# Side-chain replacements in a minibinder for adenosylcobinamide kinase

The target is a bacterial adenosylcobinamide kinase, an enzyme of vitamin B12 biosynthesis, and the binder is a helical miniprotein of 92 residues.

Target sequence: MGRIFLVTGGARSGKSSFAEQLVAGFGPQIVYIATARPFDEEMIDRIARHRRQRPSSWQTFEAPERPSAVIAEQGRCCDAILLDCLTVLATNLLHLHRIDWDHVSRGRLAEVEEEILVEIKAIYTAAQQGRADLVAVTNEVGCGIVPASPMTRFFRDCAGRINQRLAAVADEVYWVVSGIPVRIKGD

Starting binder sequence: GKSPVEQIIERVEDRVQEIVDDEDDDNEEKNQEVLDELEDFLEEHPDEAILLLFSVMGIYINAEAAGPGKGPRRAMSLAFRLIRRIYKFLGL

Predicted starting complex, target first:
């Protein structure tokens, strides 16, 4: 049964470098899952260049919408999976609903969030049912002044709930600050 | 008043809407000003980059919904350039 590690921190905290180091320590067969969507040929080229910067032995999958499917399939036959990242995944899933923010009801927003949380549950369920360890990268999204727009408030709150759901089931949680990982959950 | 992240989101929204509303608007200097302001924002407020990404992707979707005309296509092009900058900043 695979273990789950959550790595969070600020944009330039060093969290991605730490997550890569952590996942590499679990064995030689690593799967990397990218959630960033390419919108044009320049972005496709950028993603390809990033792939070449990672160790050539790592397999890379692009899964902007359903990383759980990759985890379910690959988690039976690799040592560890690095999922990068949950907040970009949340961005992708939320925008799939094409919400009319001027007219959307609170009930509709609750339905949209529940659908996003279904994928989050599928992610940790697939990881727990496989043999591969999962390292999932996320971001701390806003803890200061509440954003004015309904759209940005909902996104911040949704991202926070995603992080809480993953943290609750994770075996270890790391907060990376200034390049230093702090284990905030686990032994 | 409005937070810095709300200010830059509004700045992007306003420029995109100008382009959507005027199909002959191809003012690259104005576009570059918005890109520069966004880059300055990212350096000053790095932890807001994800919220900004989410917001700019929403602006792209609204521009797409405005139709297939020259204005919406130019607006989407600016939104792509902004998303690329944010992706680069995030290491994506």
């Amino acid at each position: 049964m695979g273990r789950i590690f959550l790595v969070t921190g600020g944009a330039r905290s060093g969290k991605s470098s730490f997550a890569e180091q952590l996942v590499a320590g679990f064995g030689p067969q690593i799967v990397y899952i990218a959630t960033a969507r390419p919108f044009d040929e320049e972005m496709i080229d950028r993603i390809a260049r990033h792939r070449r910067q990672r160790p050539s032995s790592w397999q890379t999958f692009e899964a902007p919408e359903r990383p759980s499917a990759v985890i379910a399939e690959q988690g039976r036959c690799c040592d560890a999976i690095l999922l990068d990242c949950l907040t970009v995944l949340a961005t992708n899933l939320l925008h799939l609903h094409r919400i009319d923010w001027d007219h959307v009801s609170r009930g509709r927003l609750a339905e949209v969030e529940e659908e996003i949380l279904v994928e989050i549950k599928a992610i940790y369920t697939a990881a727990q049912q496989g043999r591969a360890d999962l390292v999932a990268v996320t971001n701390e999204v806003g803890c200061g002044i509440v954003p004015a727009s309904p759209m940005t408030r909902f996104f911040r709150d949704c991202a926070g709930r995603i992080n809480q759901r993953l943290a609750a089931v994770a075996d270890e949680v790391y907060w990376v600050v200034s390049g230093i990982p702090v284990r905030i959950k686990g032994d | 008043g409005k937070s810095p992240v709300e200010q830059i989101i509004e700045r992007v929204e306003d420029r995109v809407q100008e382009i959507v509303d005027d199909e002959d608007d191809d003012n690259e200097e104005k576009n570059q000003e918005v890109l520069d302001e966004l880059e300055d924002f990212l350096e000053e407020h790095p932890d807001e980059a994800i919220l900004l990404l989410f917001s700019v992707m929403g602006i792209y979707i609204n521009a797409e919904a405005a139709g297939p005309g020259k204005g919406p296509r130019r607006a989407m092009s600016l939104a792509f350039r902004l998303i690329r900058r944010i992706y680069k900043f995030l290491g994506l």

All structures and binding outcomes here come from computation, with no measurement behind them.

The starting binder meets the target mainly through its third and fourth helices. Helix 3 lies across a largely nonpolar surface that includes the target's Thr91, Leu94, His95, Met151 and Phe155. Helix 4 covers the target's Phe39 and Met43, beside the acidic Asp40 and Glu42. Elsewhere, the binder's Glu43 and Glu64 form salt bridges with the target's Arg12 and Arg98, respectively.

Each trial makes one or more replacements in the best design so far and is compared with that design.

## Trial 1: F80A

Consider F80A, which is predicted to improve binding by a large margin. In helix 4, the binder's Phe80 rests against the target's Phe39. Alanine still reaches that ring and also touches the target's Asp40, while the binder's Leu92 loses its contact with the target's Ala36.

Pairing aromatic rings often looks attractive, but the binder's Met57, Tyr60 and Ile83 already gather around Phe39. A plausible reading is that another ring crowds this spot, whereas a methyl group lets the helix settle against the target's loop. Ala80 is carried forward.

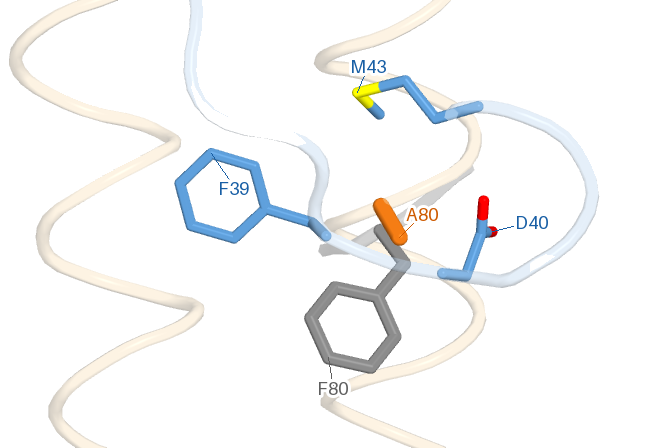
F80A beside the target's Phe39, Asp40 and Met43, with the old side chain in gray, the new one in orange and target residues in blue. Here and below, any dashes link polar atoms that lie close in one sampled model; a bond that most other predictions lack is treated as absent in the text.

## Trial 2: F54L

For the binder carrying F54L, the modelled association with the target is favored over that of the best design so far. Phe54, in helix 3, sits among the target's Thr91, Leu94, His95, Met151 and Phe155, and its backbone hydrogen-bonds to His95. Leucine keeps all of this and adds the target's Thr152, although the binder's Leu51 no longer touches Phe155.

Both side chains are hydrophobic, so the difference probably lies in shape: a smaller, branched group may fit this hollow better than a flat ring. Leu54 joins Ala80 in the best design so far.

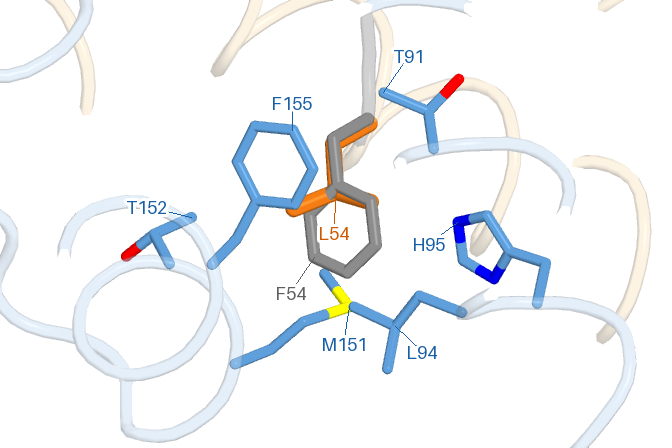
F54L among the target's Thr91, Leu94, His95, Met151, Thr152 and Phe155.

## Trial 3: F89D

Following F89D, predicted binding is essentially unaltered. Near the end of helix 4, the binder's Phe89 lies against the target's Arg12, and aspartate turns that contact into a salt bridge. The binder's Pro46 also comes to touch the target's Ala11 and Arg12, and its Leu51 regains the target's Phe155.

Arginine can partner either a ring or a carboxylate. Charged groups must shed some water to pair up, which may cancel the benefit of the new bridge. Phe89 stays.

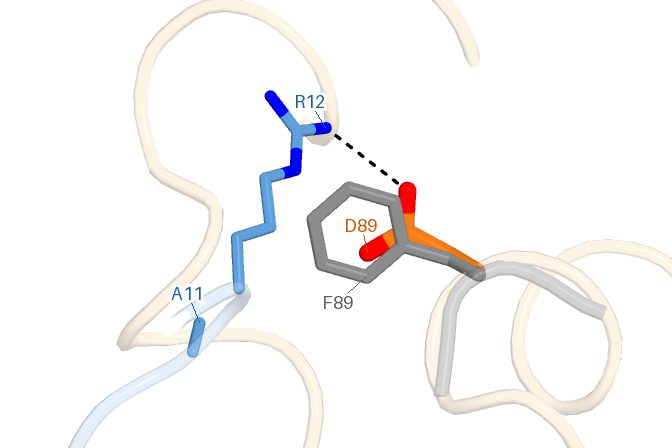
F89D next to the target's Ala11 and Arg12.

## Trial 4: P4N

Consider P4N, which tends to leave computed binding alone. Neither proline nor asparagine makes a lasting target contact from this position at the start of the binder's helix 1. Farther away, the binder's Asp47 loses its hydrogen bond to the backbone of the target's Ala11, apparently at little cost. The replacement is not kept.

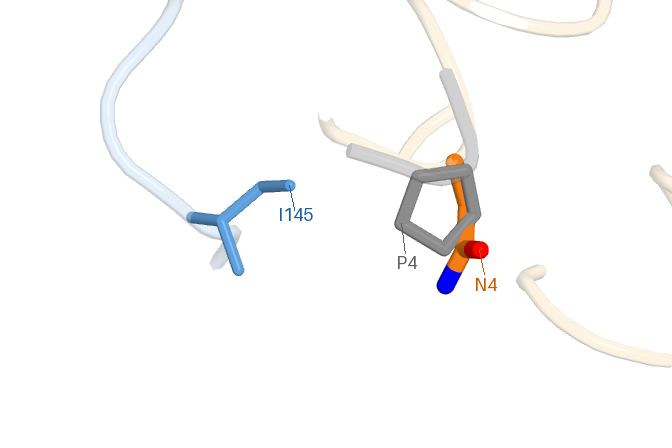
P4N with the target's Ile145.

## Trial 5: M57K

With M57K, the binder's predicted association is on par with that of the best design so far. Met57, in helix 3, nestles against the target's Phe39, Thr91 and His95. Lysine still leans on Phe39 and His95 and forms hydrogen bonds to the target's Thr91 and Asn92. The contact between the binder's Leu51 and the target's Phe155 also returns.

Lysine's long carbon chain can stand in for methionine's, but partly burying its charge may cost as much as the hydrogen bonds repay. The design keeps Met57.

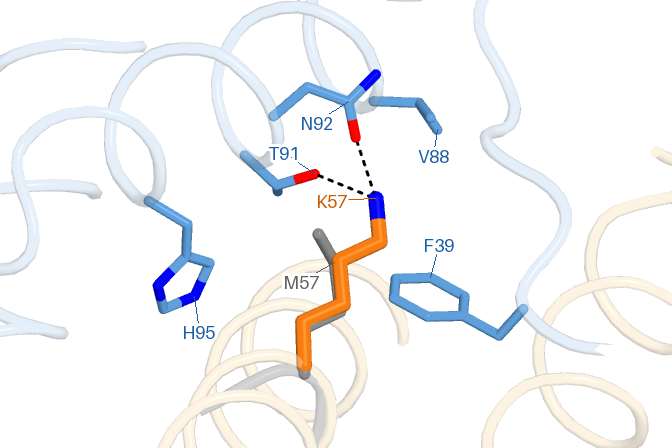
M57K amid the target's Phe39, Val88, Thr91, Asn92 and His95.

## Trial 6: S3I

After S3I, binding is expected to stay about the same. In the best design so far, Ser3 in the binder's opening loop touches the target's Ile145, and isoleucine does likewise. A greasier side chain suits that partner in principle, but it finds no additional one, and a position so near the chain's end may be too mobile to help. Ser3 remains.

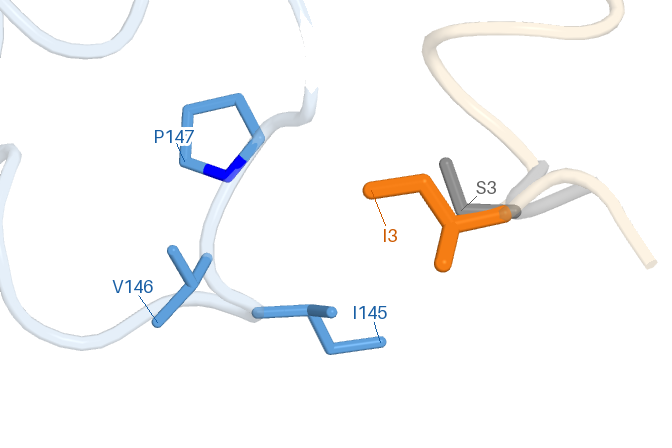
S3I alongside the target's Ile145, Val146 and Pro147.

## Trial 7: R84K

Consider R84K, which makes little difference to predicted binding. From helix 4, the binder's Arg84 forms salt bridges with the target's Asp40 and Glu42 and lies against Glu42 and Met43. Lysine preserves the bridges and the Met43 contact, giving up only the close packing with Glu42. One long, positively charged side chain seems to serve as well as the other, and Arg84 is retained.

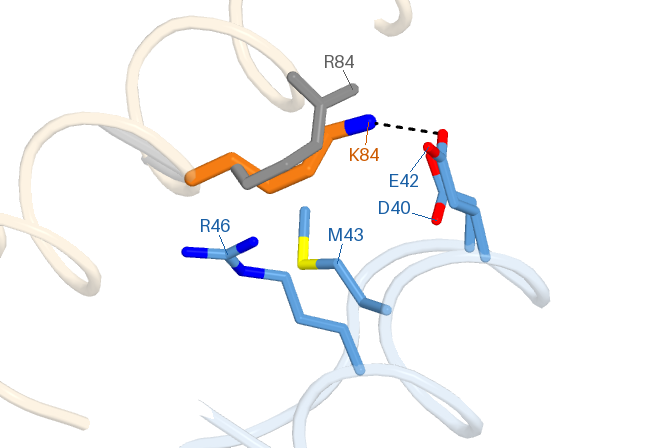
R84K facing the target's Asp40, Glu42, Met43 and Arg46.

## Trial 8: E6D + E48F + G58H + I83L

For the binder carrying E6D + E48F + G58H + I83L, the computed association is level with that of the best design so far. In helix 1, Asp6 keeps glutamate's contact with the target's Ala148 and adds a hydrogen bond to its backbone. In helix 3, Phe48 settles onto the target's Gly144 and Ile145, which Glu48 only grazes. His58 presses on the target's His95 and Met151, where glycine just brushes His95.

There are losses too. In helix 4, Leu83 keeps the target's Phe39 but gives up isoleucine's contact with Met43, and the binder's Leu54 parts from the target's Leu94. These effects may cancel, or each may be small. None of the replacements is carried forward.

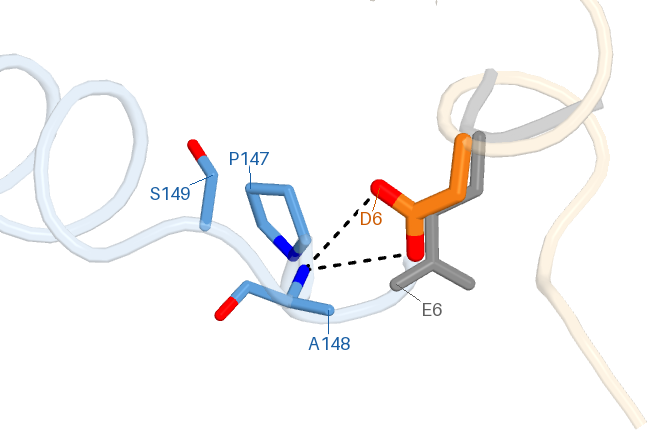
E6D near the target's Pro147, Ala148 and Ser149.

## Trial 9: R84N

Following R84N, modelled binding is about the same. The short, neutral asparagine loses arginine's salt bridges to the target's Asp40 and Glu42 and retains only the contact with Met43.

Together with R84K, this suggests that a positive charge at binder position 84 contributes little overall, perhaps because water competes well for those acidic groups. Arginine, lysine and asparagine all touch Met43, so the value of that contact remains untested. Arg84 stays.

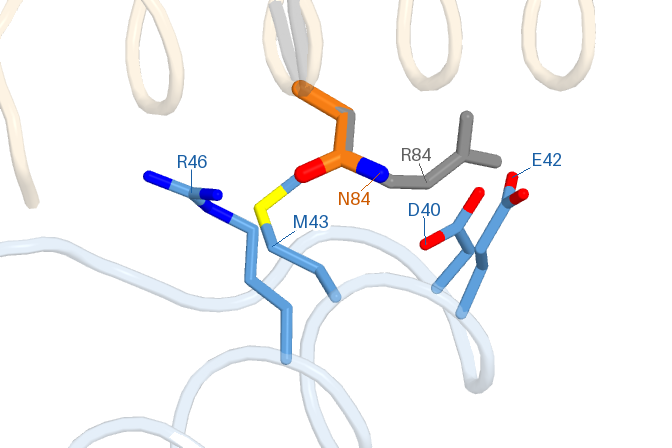
R84N with the target's Asp40, Glu42, Met43 and Arg46.

## Trial 10: F89T

Consider F89T, which is expected to leave binding much as it is. Where the binder's phenylalanine rests on the target's Arg12, threonine only skims Ala11 and Arg12. Meanwhile, the binder's Pro46 picks up Arg12, and its Ala80 sits more steadily on the target's Phe39.

A ring, an acid and a small polar group all fare alike at position 89, so no particular interaction from here seems essential. Phe89 is kept.

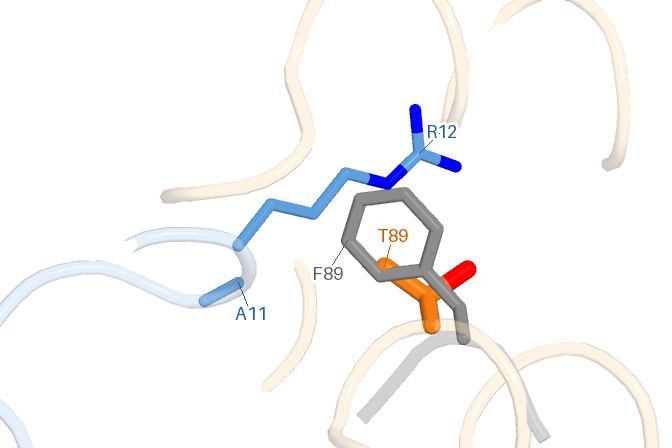
F89T beside the target's Ala11 and Arg12.

## Trial 11: S55E

With S55E, the predicted association roughly matches that of the best design so far. Ser55, in the binder's helix 3, hardly reaches the target's Met151 and Thr152. The longer glutamate lies against both and hydrogen-bonds to the target's Ser149, while the binder's Leu51 again meets Phe155.

The added contacts do not explain the flat result, though placing a charge beside a nonpolar surface could offset them. Ser55 remains.

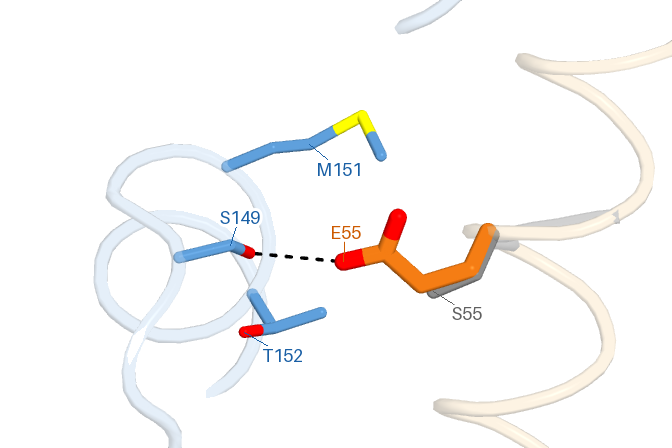
S55E near the target's Ser149, Met151 and Thr152.

## Trial 12: V5F + M57Q + I61Y + M76R

Following V5F + M57Q + I61Y + M76R, predicted binding is enhanced. In helix 1, Val5 has no lasting target contact, whereas Phe5 reaches the target's Thr152. In helix 3, Gln57 keeps methionine's contacts with the target's Phe39 and His95 and trades packing against Thr91 for a hydrogen bond.

One turn along, Tyr61 touches the target's His95 and Arg98, as isoleucine does, but also extends to Phe39 and Arg37, hydrogen-bonding to the latter. In helix 4, neither Met76 nor Arg76 holds a target contact, and Ala80 rests more steadily on the target's Phe39.

The aromatic side chains may fill unused space, and glutamine offers a hydrogen bond without lysine's charge. Because the replacements arrive together, none can take the credit alone. All four are carried forward.

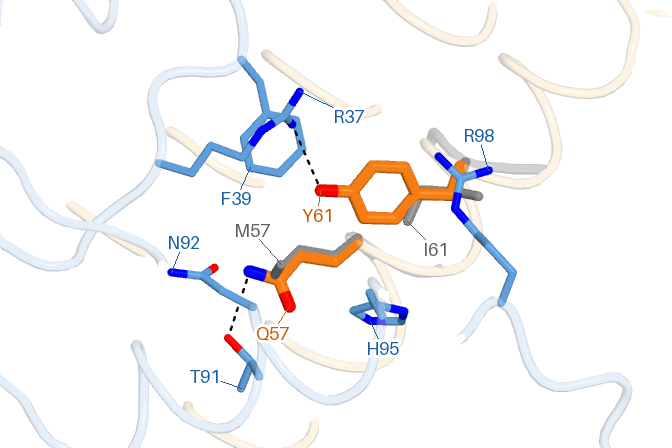
M57Q + I61Y among the target's Arg37, Phe39, Thr91, Asn92, His95 and Arg98.

## Trial 13: E6L

Consider E6L, which tends to leave modelled binding unchanged. The binder's Glu6 lies against the target's Ala148, while leucine makes only glancing contact. This touch between helix 1 and a target loop appears to count for little. Glu6 stays.

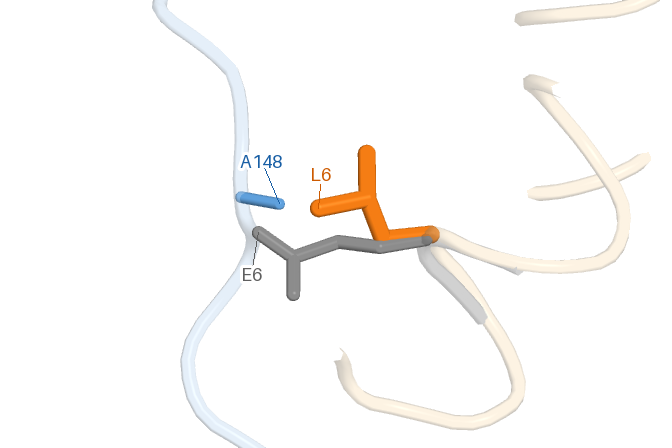
E6L next to the target's Ala148.

## Trial 14: I8L + D26N + P68D + R76M

For the binder carrying I8L + D26N + P68D + R76M, the computed association is on par with that of the best design so far. Position 8 is in helix 1, positions 26 and 68 are in loops, and position 76 is in helix 4. None engages the target consistently, before or after.

Restoring Met76 at no evident cost hints that Arg76 is not behind the gain in trial 12, although the accompanying replacements leave some doubt. This set is not kept.

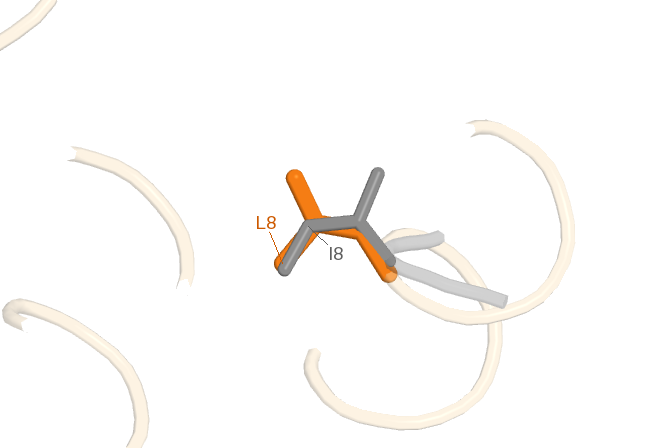
I8L in the binder, with no target residue close enough to be drawn.

## Trial 15: R81K

After R81K, predicted binding is effectively unaltered. Arginine and lysine alike only brush the target's Asp40 from the binder's helix 4. Both the charge and the marginal contact are preserved, which probably explains the result. Arg81 remains.

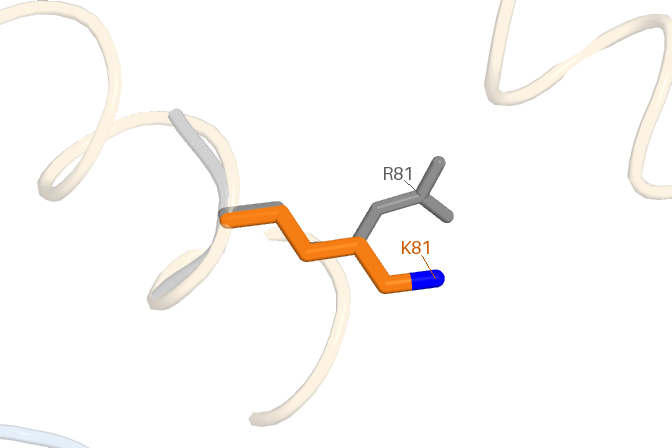
R81K in the binder, with no target residue near enough to be shown.

## What this target wants from a binder

The best design overall comes from trial 12 and carries V5F + F54L + M57Q + I61Y + M76R + F80A. It is predicted to bind far better than the start, and its interface is modelled with confidence.

Final binder sequence: GKSPFEQIIERVEDRVQEIVDDEDDDNEEKNQEVLDELEDFLEEHPDEAILLLLSVQGIYYNAEAAGPGKGPRRARSLAARLIRRIYKFLGL

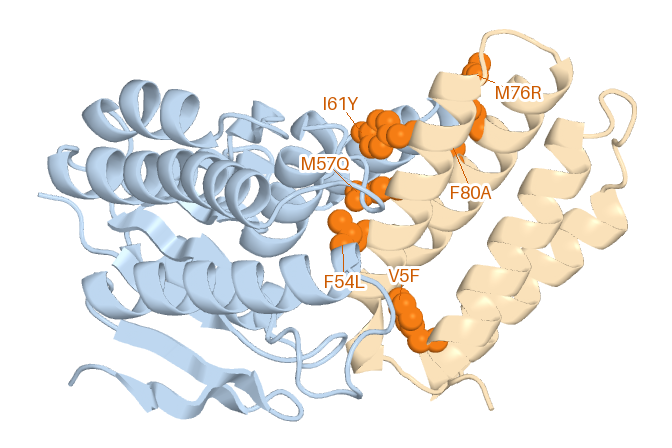
The whole final complex, with the target in pale blue, the binder in pale orange and the side chains that differ from the start as orange spheres.

The predictions favor an interface carried by helices 3 and 4, with side chains sized to fit. The clearest preferences are alanine over phenylalanine at binder position 80, beside the target's Phe39, and leucine over phenylalanine at 54, amid the target's His95, Met151 and Phe155. Aromatic residues at 5 and 61 and a neutral hydrogen-bonding glutamine at 57 are favored as part of a group.

The binder's Ile50 and Leu51 supply further nonpolar packing, while Tyr60, Ile83 and Tyr87 cover the region around the target's Phe39 and Met43. Its acidic Glu43 and Glu64 pair with the target's Arg12 and Arg98. These roles rest on the modelled structure, since none of these positions is varied alone.

Binder positions 6, 84 and 89 tolerate quite different side chains, and extra polar bonds from charged residues at 55, 57 or 89 bring no predicted gain. The predictions thus argue against bulky rings at 54 and 80, and against counting on an added salt bridge or hydrogen bond to improve a design.